# Nanobody substitutions against mitochondrial acyl carrier protein 2

A glutamate on a helix, set among leucine, valine and methionine side chains, marked the site studied on the target, mitochondrial acyl carrier protein 2 from flowering plants (Magnoliopsida). All structures and binding effects described here were computed, and none was measured.

Target sequence: MAARGAMLRYLRVNVNPTIQNPRECVLPFSILLRRFSEEVRGSFLDKSEVTDRVLSVVKNFQKVDPSKVTPKANFQNDLGLDSLDSVEVVMALEEEFGFEIPDNEADKIQSIDLAVDFIASHPQAK

Starting nanobody (VHH) sequence: QVQLVESGGALVQPGGSLRLSCAASGRDFSRYRMRWYRQAPGKEREWVAYIDESGRRILYEDSVKGRFTISRDDARNTVYLQMNSLKPEDTAVYYCAAVEGFGSRMPMYWGQGTQVTVSS

Predicted complex (target, then binder):
Amino acid sequence: MAARGAMLRYLRVNVNPTIQNPRECVLPFSILLRRFSEEVRGSFLDKSEVTDRVLSVVKNFQKVDPSKVTPKANFQNDLGLDSLDSVEVVMALEEEFGFEIPDNEADKIQSIDLAVDFIASHPQAK
Amino acid sequence: QVQLVESGGALVQPGGSLRLSCAASGRDFSRYRMRWYRQAPGKEREWVAYIDESGRRILYEDSVKGRFTISRDDARNTVYLQMNSLKPEDTAVYYCAAVEGFGSRMPMYWGQGTQVTVSS
């Protein structure tokens, strides 16, 4: 597995001195196929990891009582967040997981378990 | 920390317009996400409008959408709320708020408010 990362980094520099014989390219087909599979299918985060990270993000909001932050807590009913606060929670989750959540999907994320379900089902989440 | 001062609140007739200003001092204004809130007598404070650091993401509460416009001028460290077609139910103290960053704490800073009264 370490060779996969090295091969990708190697390609980024386009080391031409080794290309005088292209049929003997040092990039084995199995490594290229594996990378292609990972990029096409994505790599889903573990749901337990997503839950822990979502809980941590929500607990950082000053308005939120950390003792009320449970895996099923509703942003408005349980945590006292208004609709703008809820949008800001989603924006904080975008930053934490490194991907953008479309506005129409963001509107549906009104609880921690809904956020976890969405993020865990999204292969771009990191 | 940032200090926020609202201005522009006044008494106006229904259907009238006002422009509120929120001047920020103390820190780099371009890092803040800015909000307007309002609080009518006996009511809980409610958000009105939001603008992010870049000025590209703008949100409005449903009852003001189409009537109110939030904008920011980072060169003057000022956020504006243009309020058109004002109604008696818009009567409230209007507050500016600034939110810094994501991740840790996300502190929110508040102004002292400016009174808007809409009555005939």

In the starting model, that glutamate, target E88, formed salt bridges with binder R33 and R35 in CDR1. CDR2 lay against target L84, V87 and M91, while F102 in CDR3 covered target M91, A92 and E95. Each step was built on and compared with the best design so far, called the template.

## Step 1: Y50→M + D52→S

With Y50→M + D52→S in CDR2, computed binding went up. Methionine kept the tyrosine's packing against target L84 and M91 but lost its hydrogen bond to E88. Serine grazed target M91, whereas aspartate had made no stable contact.

The pose shifted, and binder R56 gained a salt bridge to target E100, while binder R35 lost one to target D85. Removing a negative charge near an acidic surface may have helped, but neither substitution was tested alone. Both entered the template.

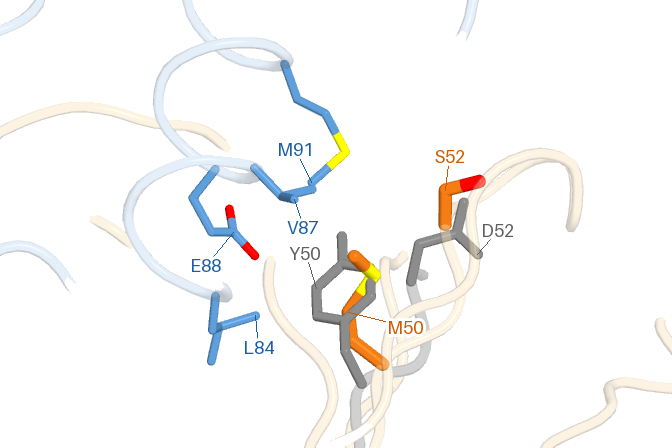
Y50→M + D52→S beside target L84, V87, E88 and M91, with old side chains in gray, new ones in orange and target residues in blue. Throughout, dashed lines are the polar contacts of just the one model drawn; the discussion ignores those that don't recur across predictions.

## Step 2: R33→T + R56→K

The variant carrying R33→T + R56→K scored far below the template. Binder R33 had paired with target E88 and rested on M91. In CDR2, R56 had formed salt bridges with target E94 and E100 and a hydrogen bond to the I101 backbone. The variant could not be placed reliably, so its contacts were unknown, and the two effects could not be separated.

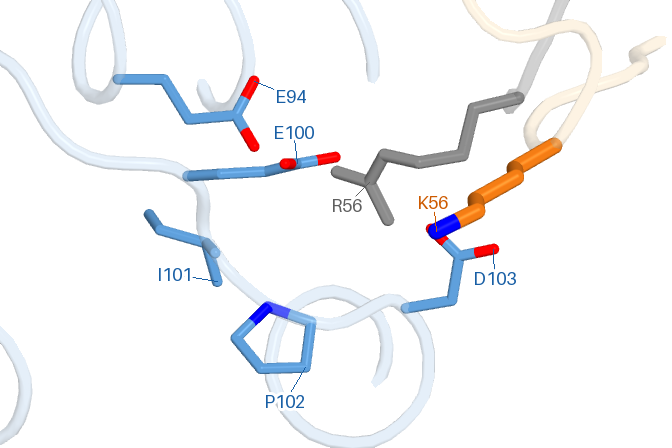
R56→K with target E94, E100, I101, P102 and D103.

## Step 3: R35→S

R35→S in CDR1 was predicted to impair binding severely. The arginine had lain against target L84 and formed a salt bridge with E88. No dependable pose emerged with serine, which was probably too short, and lacked the charge, to fill those roles.

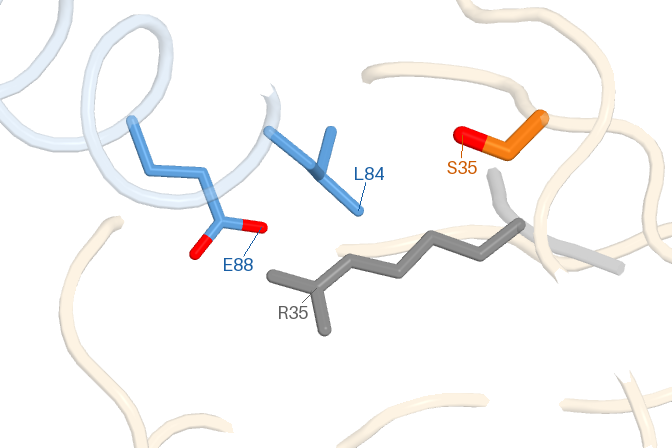
R35→S with target L84 and E88.

## Step 4: L59→V

L59→V in CDR2 came out ahead in the prediction and was carried forward. Valine touched target S83, L84 and V87, just as leucine had. Elsewhere, binder F102 gained packing against target F61 and E88, and binder M50 lost contact with target M91. The shorter hydrophobic side chain may have let the interface settle more favorably.

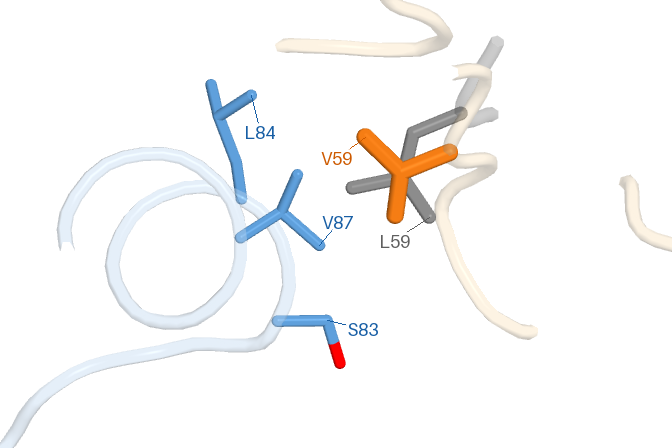
L59→V with target S83, L84 and V87.

## Step 5: F102→Y

F102→Y in CDR3 left computed binding essentially unchanged, and the template kept phenylalanine. Tyrosine still covered target M91, A92 and E95, though no longer F61 or E88. The aromatic ring therefore seemed to matter more than those particular lost contacts.

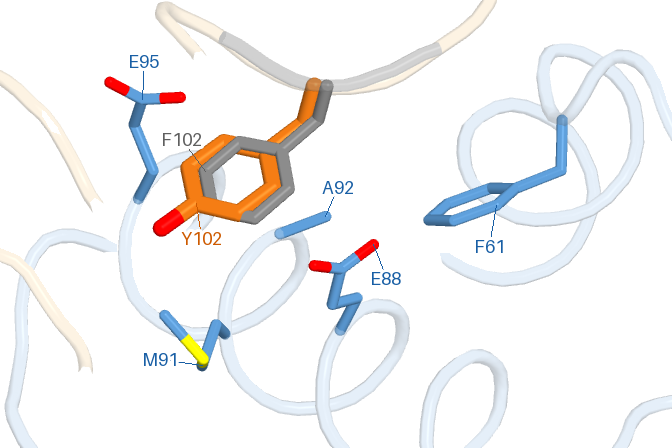
F102→Y with target F61, E88, M91, A92 and E95.

## Step 6: R33→K + S104→G

The nanobody bearing R33→K + S104→G was predicted to bind more weakly. Despite its positive charge, lysine did not retain the salt bridge to target E88 and lay against M91 instead. In CDR3, position 104 traded a backbone hydrogen bond with target N60 for one with E88. Binder G103 gained a backbone hydrogen bond to target Q62, while binder F102 left target F61 and E88. Either substitution could have caused the decline.

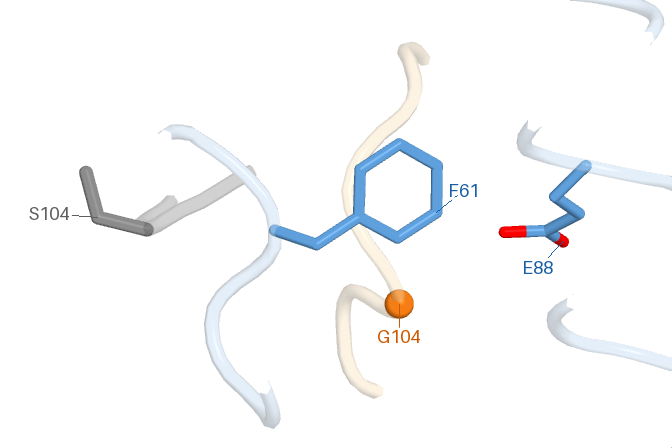
S104→G with target F61 and E88, the old binder superimposed on the new pose.

## Step 7: R33→M

Computed binding went down sharply with R33→M. Methionine only brushed target E88 and M91, and the salt bridge was gone. CDR3 also lost its packing against target F61 and E88 and its backbone hydrogen bond to N60. This single substitution suggested that a long side chain without charge was not enough here.

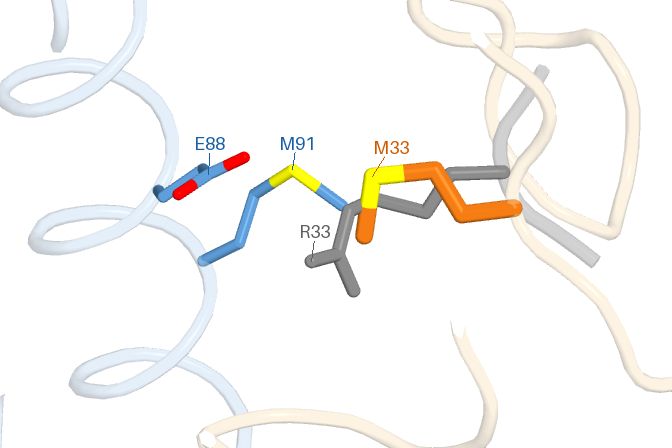
R33→M with target E88 and M91.

## Step 8: R33→S

R33→S came out far behind in the prediction. Where arginine had paired with target E88, serine made no lasting contact. Binder V59, F102 and S104 also lost contacts with target L84, E88 and N60, respectively. A small polar group thus failed as the hydrophobic one had, implying that the arginine helped seat the wider interface.

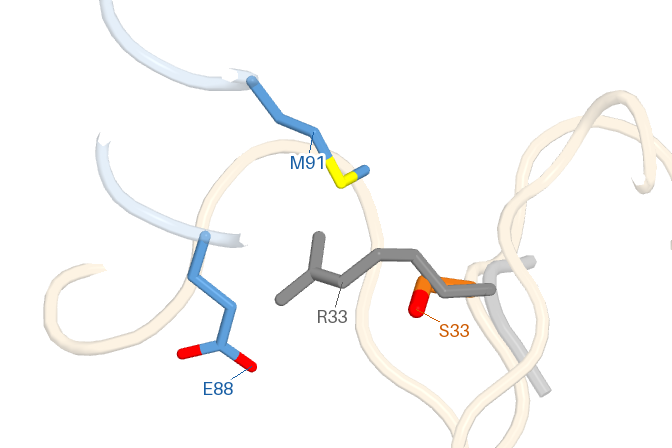
R33→S with target E88 and M91.

## Step 9: V59→H + F102→H

Together, V59→H + F102→H were predicted to impair binding. The pose moved, with binder H59 retaining only target V87 and binder H102 only target E95. The more polar histidines probably suited these largely hydrophobic patches less well, although their separate effects were not resolved.

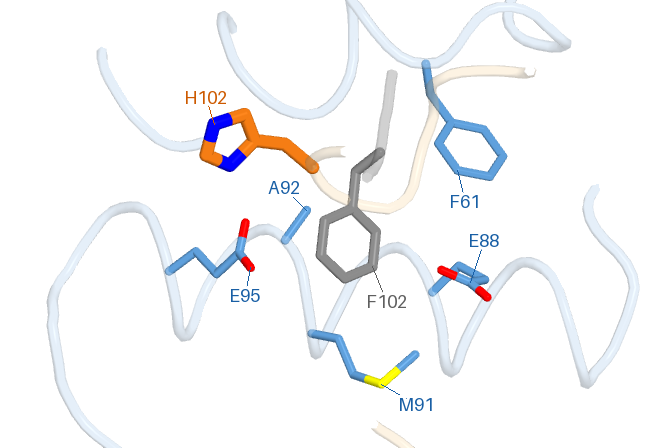
F102→H with target F61, E88, M91, A92 and E95.

## Step 10: F102→P

F102→P scored below the template. Proline reached target A92 and E95 but not F61, E88 or M91, and the backbone hydrogen bond from binder S104 to target N60 disappeared. Target E95 gained a salt bridge with binder R33 but also came near the like charge of binder E53. Proline's small size and constrained backbone may both have contributed.

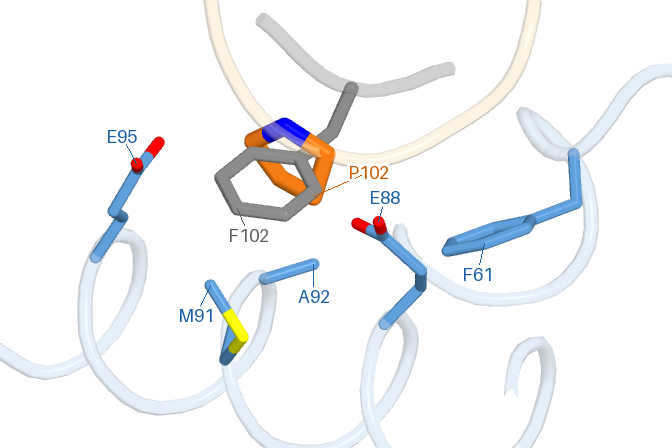
F102→P with target F61, E88, M91, A92 and E95.

## Step 11: S104→F

S104→F in CDR3 scored about level with the template and was not adopted. Both residues made the same backbone-to-backbone hydrogen bond with target N60. Such a bond uses no side-chain atoms, which plausibly explained the tolerance for a much larger residue.

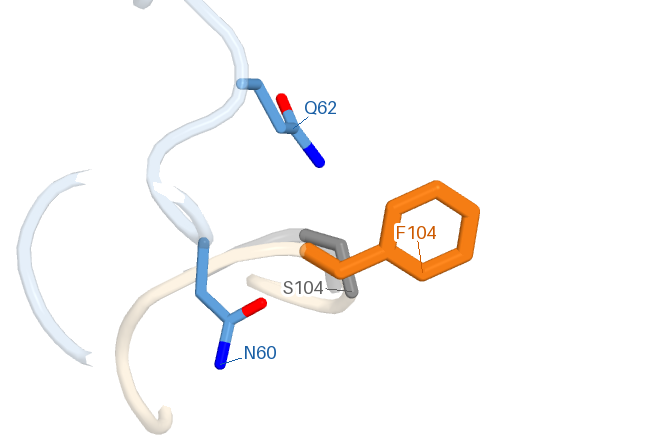
S104→F with target N60 and Q62.

## Step 12: F102→T

With F102→T, the nanobody was predicted to bind more weakly. Threonine stayed against target M91, A92 and E95 and added a hydrogen bond to E95, but lost F61 and E88. Tyrosine had packed against the same residues without penalty. The cost therefore more likely came from the smaller packing surface, or from the accompanying loss of the bond between binder S104 and target N60.

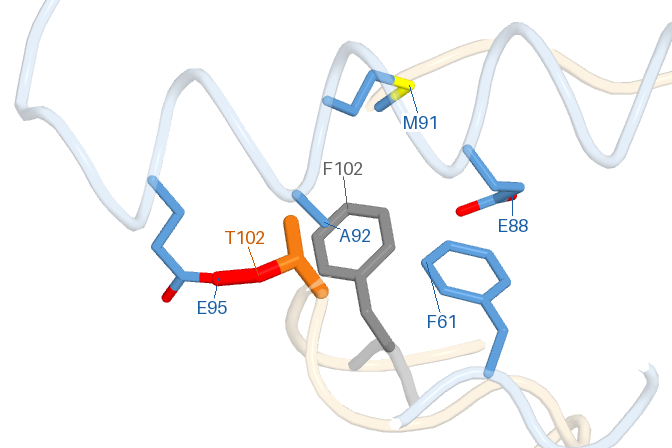
F102→T with target F61, E88, M91, A92 and E95.

## Step 13: E53→G + G103→V

E53→G + G103→V sent computed binding steeply down. In CDR2, E53 had lightly touched target M91, and in CDR3, G103 had skimmed target N60, F61 and Q62. Neither replacement held a contact. Binder V59 also lost target S83 and L84, and binder F102 lost target F61. Adding or removing glycine can alter loop shape, but the faint original contacts did not explain so large a drop.

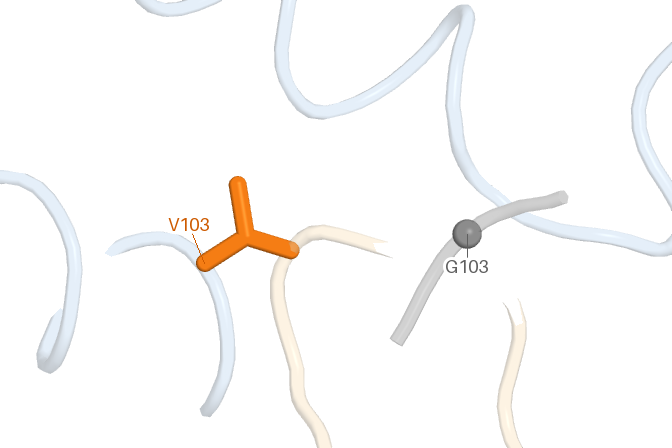
G103→V with the old binder superimposed on the new pose and no target residue near enough to draw.

## Step 14: R57→E + V59→Y

The CDR2 pair R57→E + V59→Y scored far below the template. Binder R57 had lain across target V87 and M91, formed salt bridges with E94 and D103, and hydrogen-bonded to the I101 backbone. Binder V59 had covered target S83, L84 and V87. Repulsion of the glutamate and crowding by the tyrosine were both plausible, but the variant's placement was too uncertain to check either.

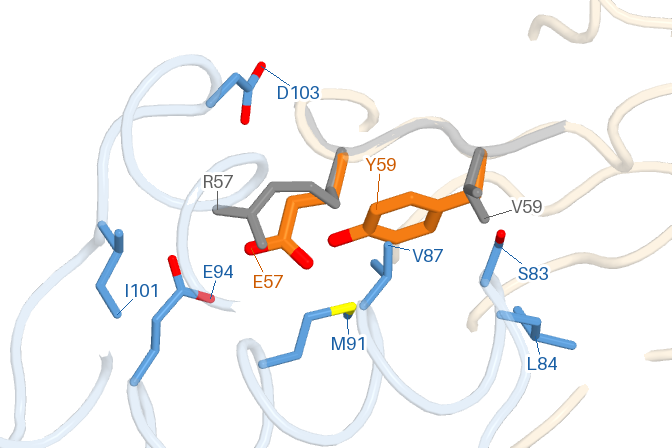
R57→E + V59→Y superimposed on the earlier pose, with target S83, L84, V87, M91, E94, I101 and D103.

## Step 15: P107→R

P107→R in CDR3 was predicted to improve binding and was retained. Neither residue contacted the target consistently, although binder R33 gained packing against target E88. Direct contacts did not explain the gain, which may have reflected a freer backbone or longer-range attraction to the acidic site.

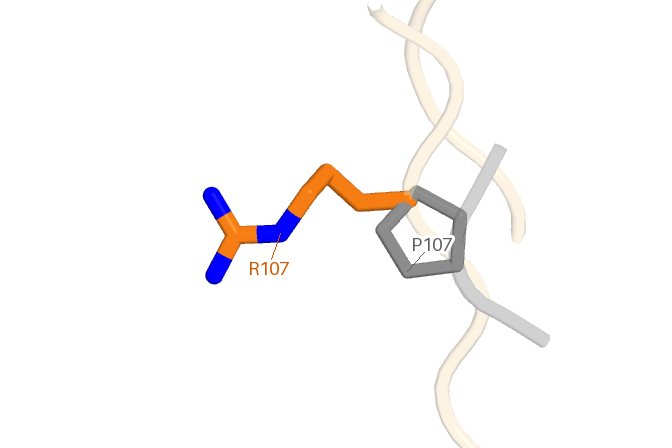
P107→R, with no target residue near enough to draw.

## Y50→M + D52→S + L59→V + P107→R

The best design combined these four substitutions. It scored far above the starting nanobody, and its interface was predicted with confidence.

Final sequence: QVQLVESGGALVQPGGSLRLSCAASGRDFSRYRMRWYRQAPGKEREWVAMISESGRRIVYEDSVKGRFTISRDDARNTVYLQMNSLKPEDTAVYYCAAVEGFGSRMRMYWGQGTQVTVSS

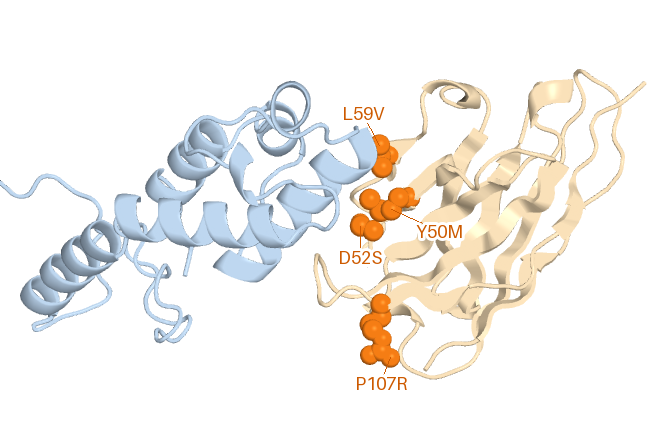
The final complex, with the target in pale blue, the binder in pale orange and side chains differing from the start as orange spheres.

Overall, the predictions favored arginines facing the target's acidic residues: binder R33 and R35 at target E88, binder R56 at target E100, and binder R57 at target E94 and D103. Single substitutions supported this directly only at positions 33 and 35.

They also favored hydrophobic cover, with binder W47, M50 and a compact V59 around target L84, and phenylalanine or tyrosine at binder position 102 over target M91, A92 and E95. Binder position 104, beside target N60, accepted serine or phenylalanine.

The predictions disfavored neutral replacements for binder R33 or R35 and small residues at position 102. On the weaker evidence of paired substitutions, they also argued against lysine at 33, an acid at 57, bulky polar rings at 59 and loss of the glycine at 103.